The target is an ASCH domain-containing protein from Pseudomonadota.

Target sequence: MKKLHLVLAGRWYDKIAQGEKTSEYRECKPYWNDRLGRVAYDIGSGARYSVVFHRGYTARTMEFVIDDVFQTTAKNDLNLPRVWEIKLGTKIS

Starting nanobody, numbered sequentially along the chain: QVQLQESGGGLVQAGGSLRLSCAASGSTSGIRYMGWYRQAPGKQREFVAISFIGSALYAGSVKGRFTISRDNAKNTVYLQMNSLEPEDTAVYYCNVRQGITGYWGQGTQVTVSA

In silico complex, binder last:
């Protein structure tokens, strides 16, 4: 399973860990377009991906299956008109 | 269910251009992205281009020569292929993602002669 590593501020990390937040968002900027576009391509080609969240720059991590990656105009916690959405599936660890 | 109709393939000389089309019909609400893949004989299927809602991603081998575009009113994706090379010879497949469900076209042959 391929892995995407993301660092989260503790409050957002904790919301995901508690099940309150089931998607993670990123800006549609070149860095994220390249990274998340590759993940979306790989998933569309039949690959499986997980995301490893790091709680800040500490050693604490948790891992989730990625159900999908796509761009959306829906409401998001970045309050932006268009974002990447990483839809989380089953917690692995 | 989504049905895909591909068109625009054919034979062209090196340096030439082709425009591929793929129209999606049926239950098309919730389509998140549309794209193109290709497969040459004896090779693995490879990514060509994906159109997201305000952006696109291209394979390095086609960047600058191919342009993906989308008509959302018609649920149609296009691939403008310019400066074609013999190495672009392949069957080109339309791919559409609706949630986690992917749909594939039958493929259209593109042949680029030297």
């Amino acid at each position: 399973m391929k892995k995407l590593h993301l660092v989260l501020a503790g409050r957002w990390y904790d919301k995901i860990a508690q099940g309150e937040k089931t998607s993670e968002y990123r800006e549609c900027k070149p860095y994220w377009n390249d990274r998340l576009g590759r993940v979306a391509y790989d998933i569309g080609s039949g690959a499986r991906y997980s995301v490893v969240f790091h709680r800040g720059y500490t050693a604490r991590t948790m891992e989730f299956v990625i159900d999908d990656v796509f761009q959306t105009t829906a409401k998001n916690d970045l309050n932006l008109p268009r974002v990447w959405e990483i839809k989380l599936g089953t917690k692995i660890s | 269910q989504v049905q895909l109709q591909e068109s625009g393939g054919g034979l062209v000389q090196a340096g030439g251009s082709l425009r591929l089309s793929c129209a999606a019909s049926g239950s098309t609400s919730g389509i998140r992205y549309m794209g193109w893949y290709r497969q040459a004989p004896g090779k693995q299927r490879e990514f060509v281009a994906i159109s997201f809602i305000g952006s696109a991603l291209y394979a390095g081998s086609v960047k600058g020569r191919f342009t993906i575009s989308r008509d959302n009113a018609k649920n149609t994706v296009y691939l403008q292929m310019n400066s074609l090379e013999p190495e672009d010879t392949a069957v080109y497949y339309c791919n559409v993602r609706q949630g986690i469900t992917g749909y594939w076209g039958q493929g259209t042959q593109v042949t680029v002669s030297a």

All structures and binding outcomes here are computed predictions, and none has been measured.

## Mutant 1: Arg32 to Lys

Changing the binder's Arg32 to Lys is predicted to destabilize the complex relative to the parent, meaning the best design so far. This CDR1 change keeps the positive charge, but neither sequence docks reliably, so contacts cannot explain the loss. The starting design remains the parent.

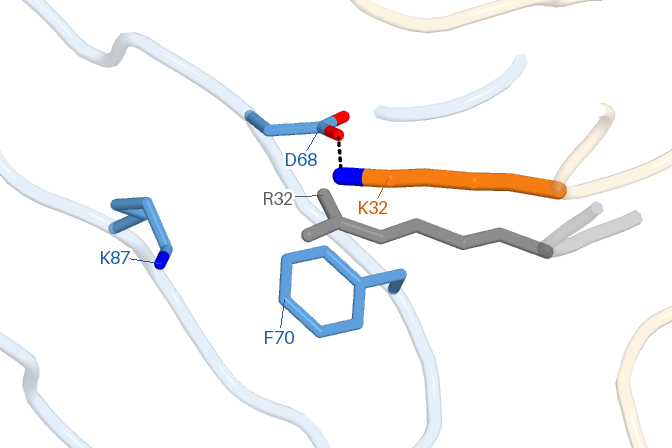
Arg32 to Lys near target Asp68, Phe70 and Lys87, with the old side chain gray, the new one orange and target residues blue. Here and below, any dashes link polar atoms that lie close in one sampled model; only those that persist from model to model count as bonds in the text.

## Mutant 2: Arg32 to Tyr

Arg32 to Tyr probably leaves the binder holding the target less tightly. An aromatic ring replaces the charge, again with no trustworthy pose to interpret. Arg32 stays.

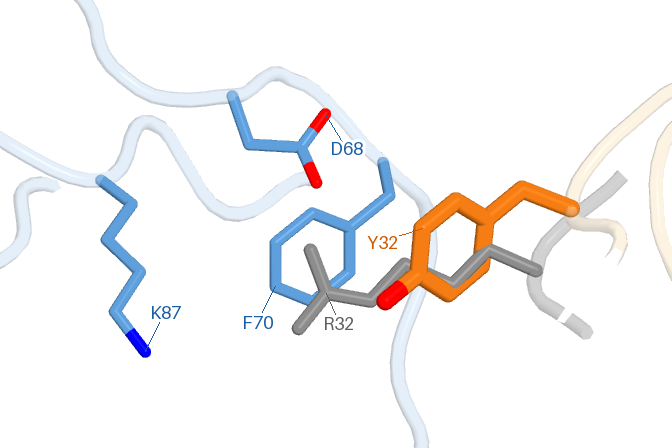
Arg32 to Tyr, with target Asp68, Phe70 and Lys87.

## Mutant 3: Ile100 to Leu

Ile100 to Leu, in CDR3, makes predicted binding stronger. The model now settles on a pose, with Leu100 against the target's Asp67. Leucine branches farther from the backbone and may fit more easily, though the parent offers no reliable contacts for comparison. This mutant becomes the parent.

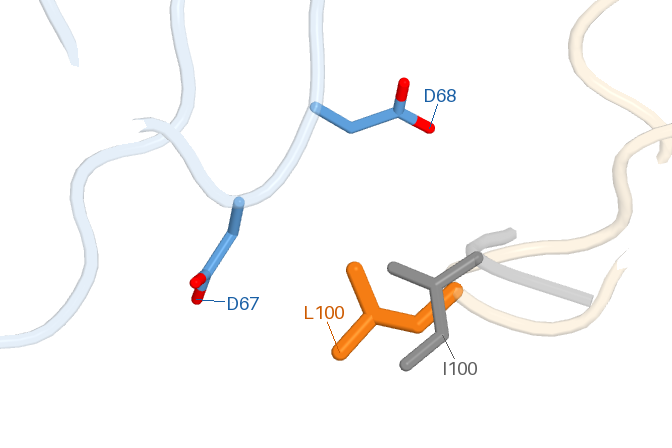
Ile100 to Leu, with target Asp67 and Asp68.

## Mutant 4: Arg32 to Lys

Evaluated on the new parent, Arg32 to Lys is predicted to bind far more weakly. Arg32 lies against the target's Asp68 and Phe70, forming a salt bridge with Asp68 despite the like charge of nearby Lys87. With Lys the pose becomes uncertain, which suggests that charge alone cannot replace arginine's flat guanidinium group. The change is dropped.

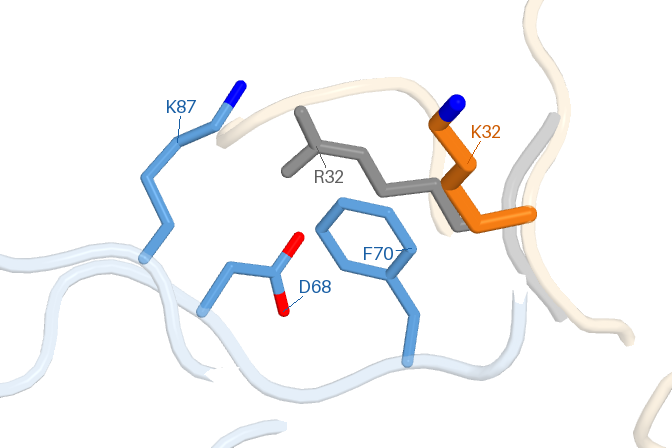
Arg32 to Lys, with target Asp68, Phe70 and Lys87.

## Mutant 5: Arg32 to Ser

The computed outcome of Arg32 to Ser is a greatly destabilized complex, with no dependable pose. Serine is neutral and probably too short to reach the target's Asp68 or cover Phe70. The parent stands.

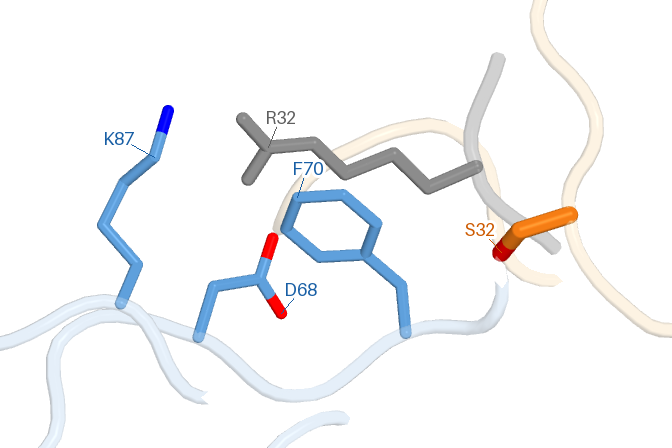
Arg32 to Ser, with target Asp68, Phe70 and Lys87.

## Mutant 6: Arg97 to Tyr

Arg97 to Tyr, in CDR3, is expected to leave the binder attached far less tightly. Arg97 also forms a salt bridge with the target's Asp68, which neutral tyrosine cannot do. The mutant has no clear placement, hinting that this pairing helps anchor the loop. Arg97 stays.

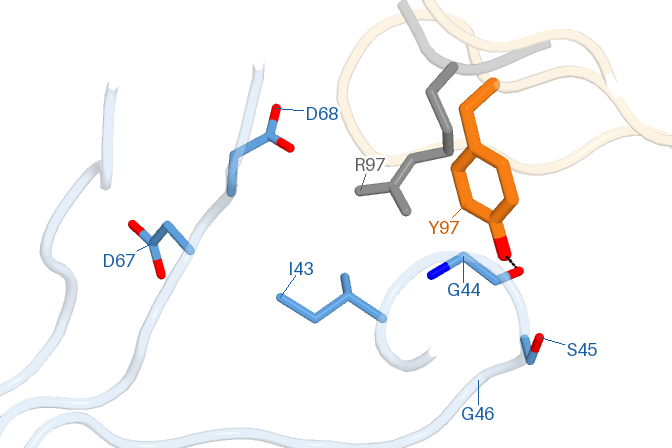
Arg97 to Tyr, with target Ile43, Gly44, Asp67 and Asp68.

## Mutant 7: Phe52 to Asn, Leu57 to Phe

Phe52 to Asn with Leu57 to Phe, both in CDR2, makes predicted binding much weaker. In the parent, Phe52 rests on the target's Gly37, Ala40, Gln71 and Trp84, while Leu57 meets Gly37 and Tyr41. The mutant does not dock reliably. Either the lost ring at 52 or the added bulk at 57 could be responsible, and neither is kept.

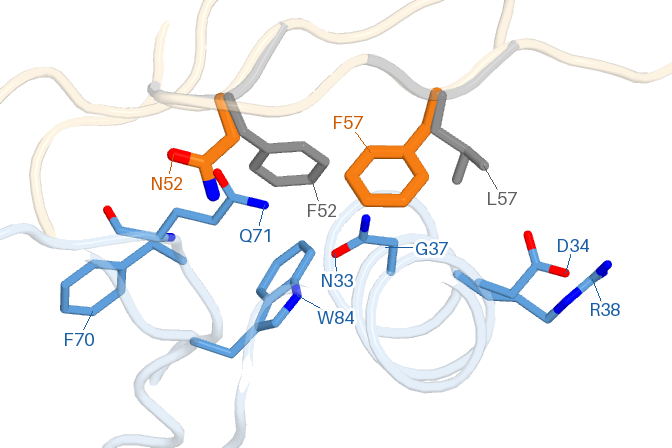
Phe52 to Asn and Leu57 to Phe, laid onto the parent's pose, with target Gly37, Gln71 and Trp84.

## Mutant 8: Arg32 to Ile, Phe52 to Val

With Arg32 to Ile and Phe52 to Val, the binder is modelled as binding far more weakly than the parent. These branched hydrophobic residues can supply neither the salt bridge to the target's Asp68 nor a ring against Trp84. The pose is unresolved and the two effects cannot be separated. Both changes are dropped.

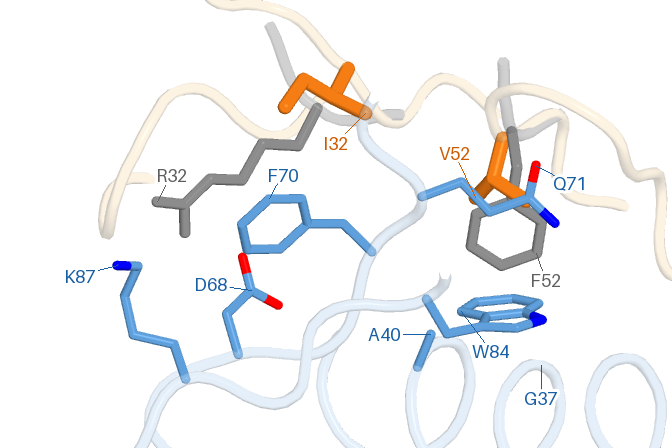
Arg32 to Ile and Phe52 to Val, laid onto the parent's pose, with target Asp68, Phe70 and Trp84.

## Mutant 9: Tyr33 to Trp, Leu57 to Asp

Tyr33 to Trp with Leu57 to Asp is predicted to destabilize the complex severely. Tyr33, in CDR1, touches the target's Phe70, where a larger ring might not fit. Asp57 would bring a charge to leucine's nonpolar contact with the target's Gly37 and Tyr41. No convincing pose emerges to tell these possibilities apart, and the parent stands.

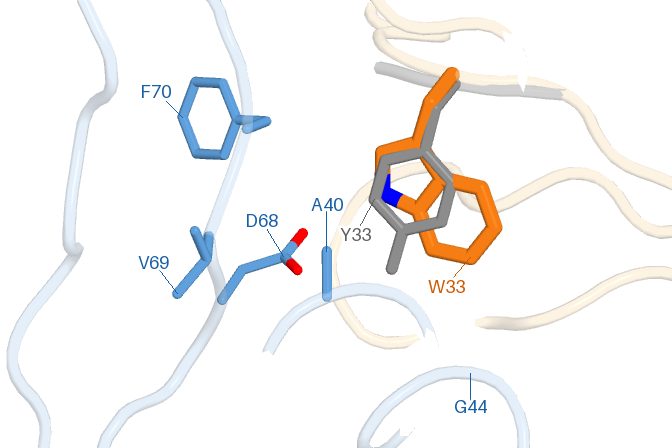
Tyr33 to Trp in the double mutant, laid onto the parent's pose, with target Ala40, Asp68 and Phe70.

## Mutant 10: Ser55 to Val

Ser55 to Val, in CDR2, probably loosens the binder's hold. Ser55 hydrogen-bonds to the target's Gln71, and valine has no hydroxyl to offer, which may be why the pose turns uncertain. Ser55 stays.

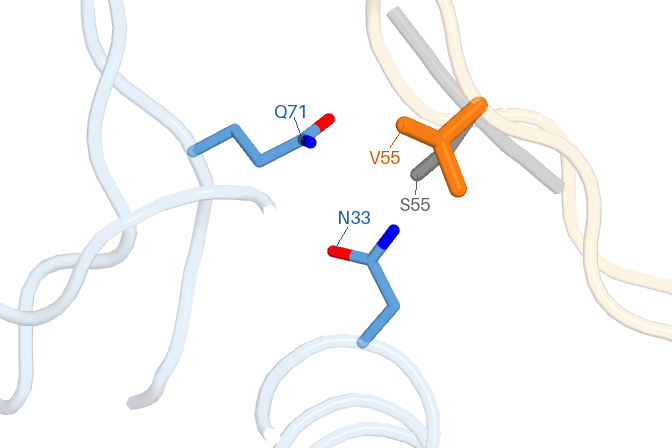
Ser55 to Val, with target Asn33 and Gln71.

## Mutant 11: Arg32 to Met

Arg32 to Met makes computed binding much weaker and leaves the docking in doubt. Methionine is long enough that it might cover the target's Phe70, but it cannot pair with Asp68. Length alone seems insufficient, and the change is dropped.

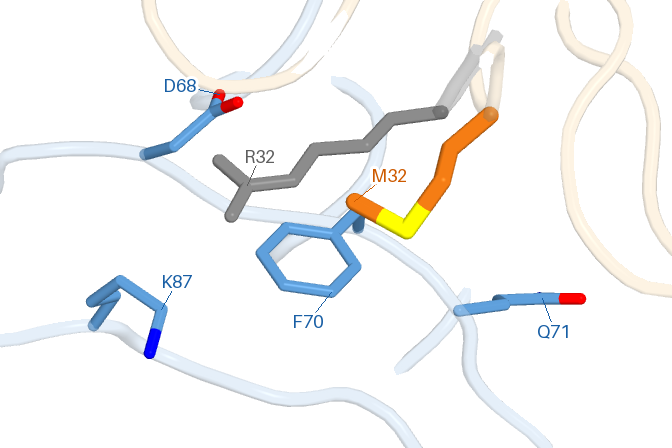
Arg32 to Met, laid onto the parent's pose, with target Asp68, Phe70 and Lys87.

## Mutant 12: Gly54 to Arg

With Gly54 to Arg, in CDR2, the binder is predicted to bind more weakly than the parent. Gly54 hydrogen-bonds through its backbone to the target's Gln71. The mutant's placement is unreliable, but a long positive side chain could crowd this spot or repel the target's Arg82. The parent stands.

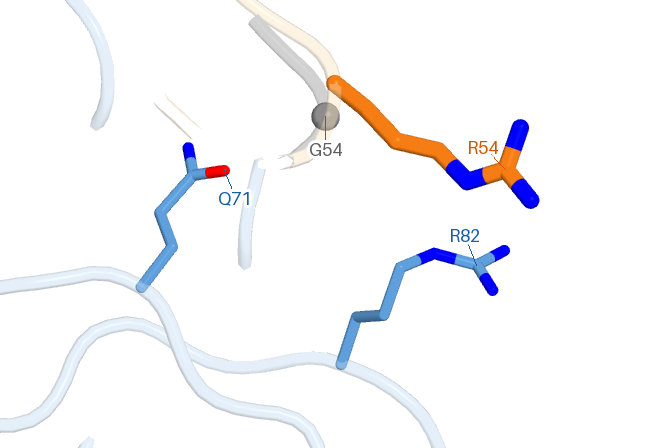
Gly54 to Arg, with target Gln71 and Arg82.

## Mutant 13: Ile53 to Val

The modelled outcome of Ile53 to Val is a less stable complex. This CDR2 isoleucine leans on the target's Gln71 and Thr72. Valine, a carbon shorter, may fill that space less well, although there is no firm pose to check. Ile53 stays.

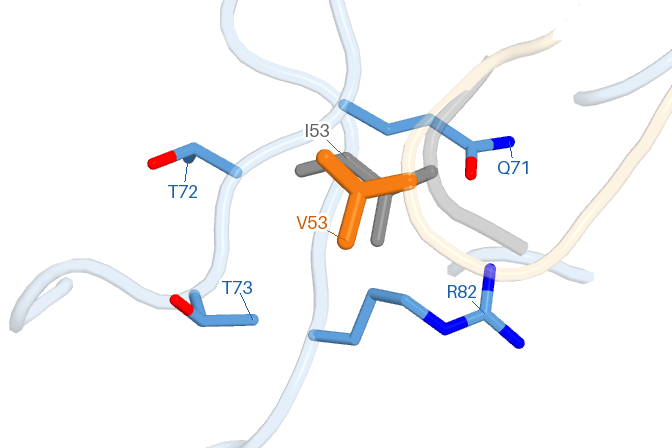
Ile53 to Val, with target Gln71, Thr72, Thr73 and Arg82.

## Mutant 14: Ser55 to Leu

Ser55 to Leu is expected to leave the binder holding on far less tightly, without a settled pose. Like valine, leucine cannot replace the hydroxyl's bond to the target's Gln71, and its greater bulk may explain the larger loss. The change is dropped.

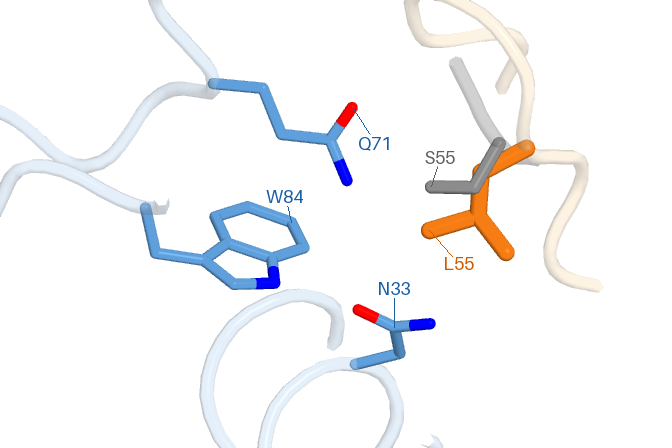
Ser55 to Leu, with target Asn33, Gln71 and Trp84.

## Mutant 15: Phe52 to Ile

Phe52 to Ile makes predicted binding much weaker, and the docking becomes unreliable. Isoleucine is still hydrophobic, so the patch formed by the target's Gly37, Ala40, Gln71 and Trp84 appears to need phenylalanine's flat shape and reach too. Phe52 stays.

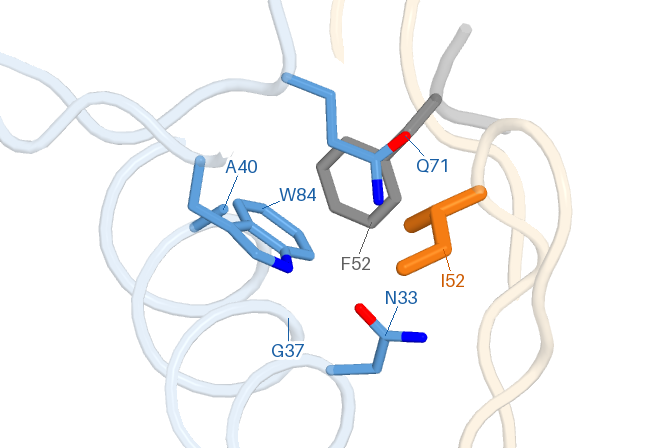
Phe52 to Ile, with target Gly37, Ala40, Gln71 and Trp84.

## Mutant 16: Arg32 to Asn

The Arg32 to Asn mutant is computed to bind far more weakly than the parent and cannot be placed with confidence. Asparagine can donate hydrogen bonds, but it lacks the length and charge that arginine brings to the target's Phe70 and Asp68. The parent stands.

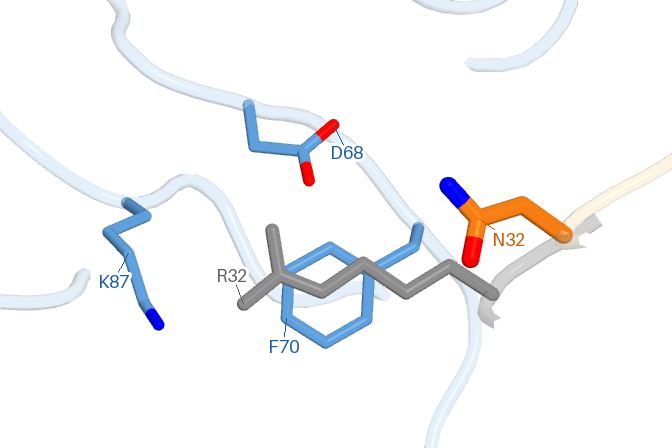
Arg32 to Asn, with target Asp68, Phe70 and Lys87.

## Mutant 17: Gly54 to Ala

Gly54 to Ala is predicted to stabilize the complex greatly. Ala54 keeps the backbone hydrogen bond to the target's Gln71 and adds contact with Cys28. The binder's Ile53 gains a backbone hydrogen bond to Gln71 and touches Arg82, while Ser55 reaches the target's Asn33.

Elsewhere, the binder's Tyr37 loses its hydrogen bond to the target's Tyr41 backbone, Leu57 leaves Gly37, and Leu100 leaves Asp67. A methyl group may steady the loop and fill a space that does not suit arginine. This mutant becomes the parent.

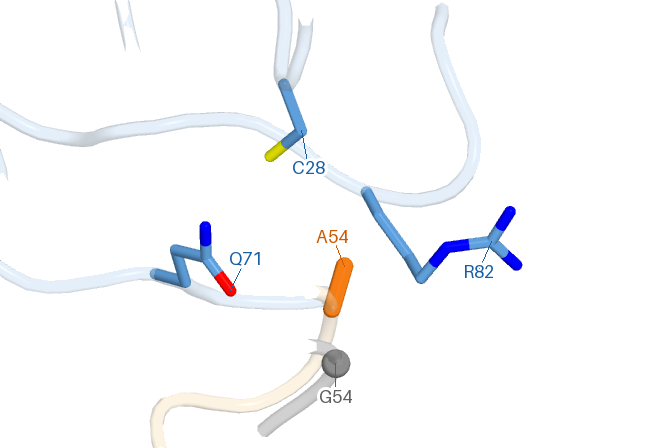
Gly54 to Ala, with target Cys28, Gln71 and Arg82.

## Mutant 18: Tyr33 to Arg, Leu100 to Ile

Tyr33 to Arg with Leu100 to Ile probably leaves the binder holding the target more tightly. In the current parent, Tyr33 hydrogen-bonds to the backbone of the target's Ala40. Arg33 keeps that bond, presses against Ala40 and adds a salt bridge to Asp68. Position 100, restored to its starting residue, now touches Asp67 instead of Asp68.

The pose shifts. The binder's Tyr37 meets the target's Gly44 and hydrogen-bonds to the backbones of Tyr41 and Ser45, while Arg32 gives up its salt bridge and Phe52 leaves Gly37 and Ala40. Arg33 plausibly takes over the pairing with Asp68, but neither change can be credited alone. Both are carried forward.

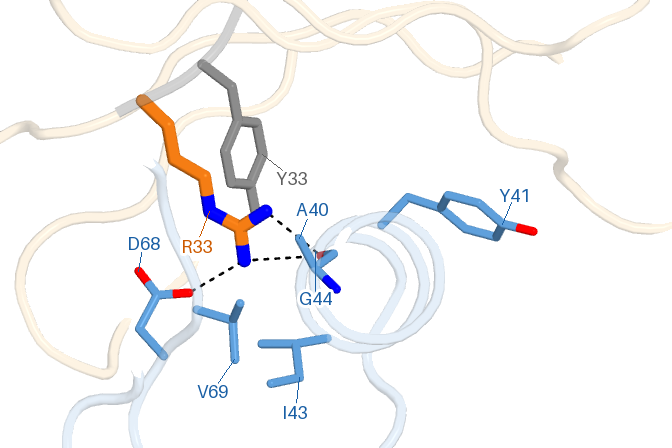
Tyr33 to Arg in the double mutant, with target Ala40, Tyr41 and Asp68.

## Mutant 19: Phe52 to Tyr

Phe52 to Tyr makes predicted binding much weaker. Phe52 now sits against the target's Phe70, Gln71 and Trp84, whereas the mutant finds no reliable pose. The added hydroxyl may clash or be buried without a partner, suggesting a snug nonpolar site. Phe52 stays.

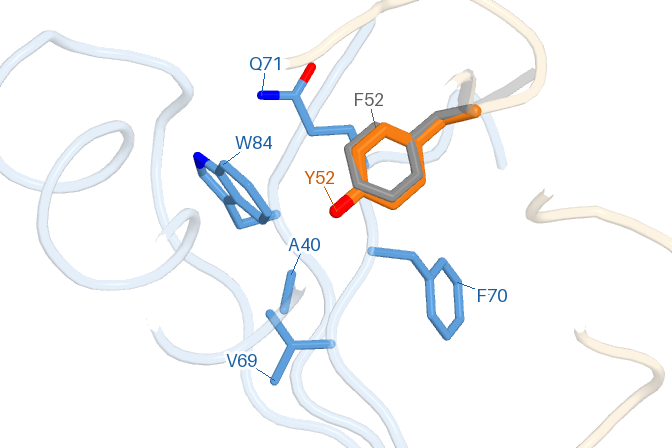
Phe52 to Tyr, laid onto the parent's pose, with target Phe70, Gln71 and Trp84.

## The best design

Mutant 18 is the best overall, with a confidently modelled interface and far stronger predicted binding than the start. Because position 100 reverted, its only net changes are Tyr33 to Arg and Gly54 to Ala.

Final sequence: QVQLQESGGGLVQAGGSLRLSCAASGSTSGIRRMGWYRQAPGKQREFVAISFIASALYAGSVKGRFTISRDNAKNTVYLQMNSLEPEDTAVYYCNVRQGITGYWGQGTQVTVSA

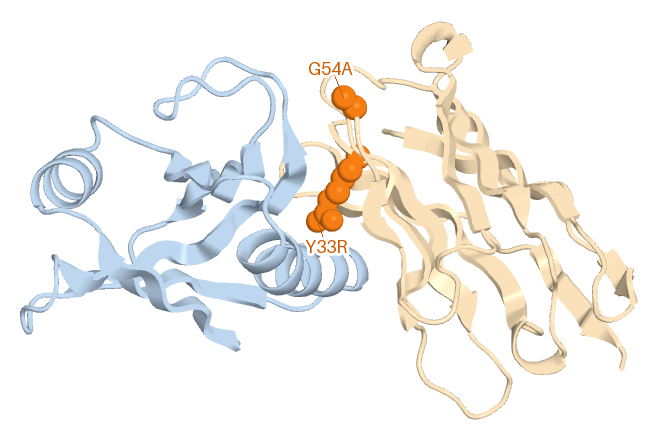
The final complex, with the target pale blue, the binder pale orange and side chains that differ from the start as orange spheres.

## What the predictions favor

The predictions favor arginines around the target's Asp68. The binder's Arg33 and Arg97 form salt bridges with it, and also hydrogen-bond to the backbones of Ala40 and Asp67, respectively. Arg32 ends up against Phe70, and every replacement tried there fared worse, though all preceded the shift in pose.

In CDR2, the models prefer Phe52 against the target's Phe70, Gln71 and Trp84, and a small polar Ser55 bonded to Gln71. They favor Ile over Val at 53 and Ala over Gly or Arg at 54, although neither position is a prominent contact in the final model. Position 100, beside the target's Asp67, accepts Leu or Ile, depending on context.

The binder's Tyr37, Phe47, Ile50, Leu57 and Trp104 cover the target's helical stretch from Gly37 to Ser45 with aromatic and aliphatic side chains. None was changed alone, so their support comes from modelled contacts.

The predictions argue against removing Arg32 or Arg97, placing hydrophobic bulk at 55, or putting a long positive side chain at 54. Even conservative swaps at Phe52 are disfavored.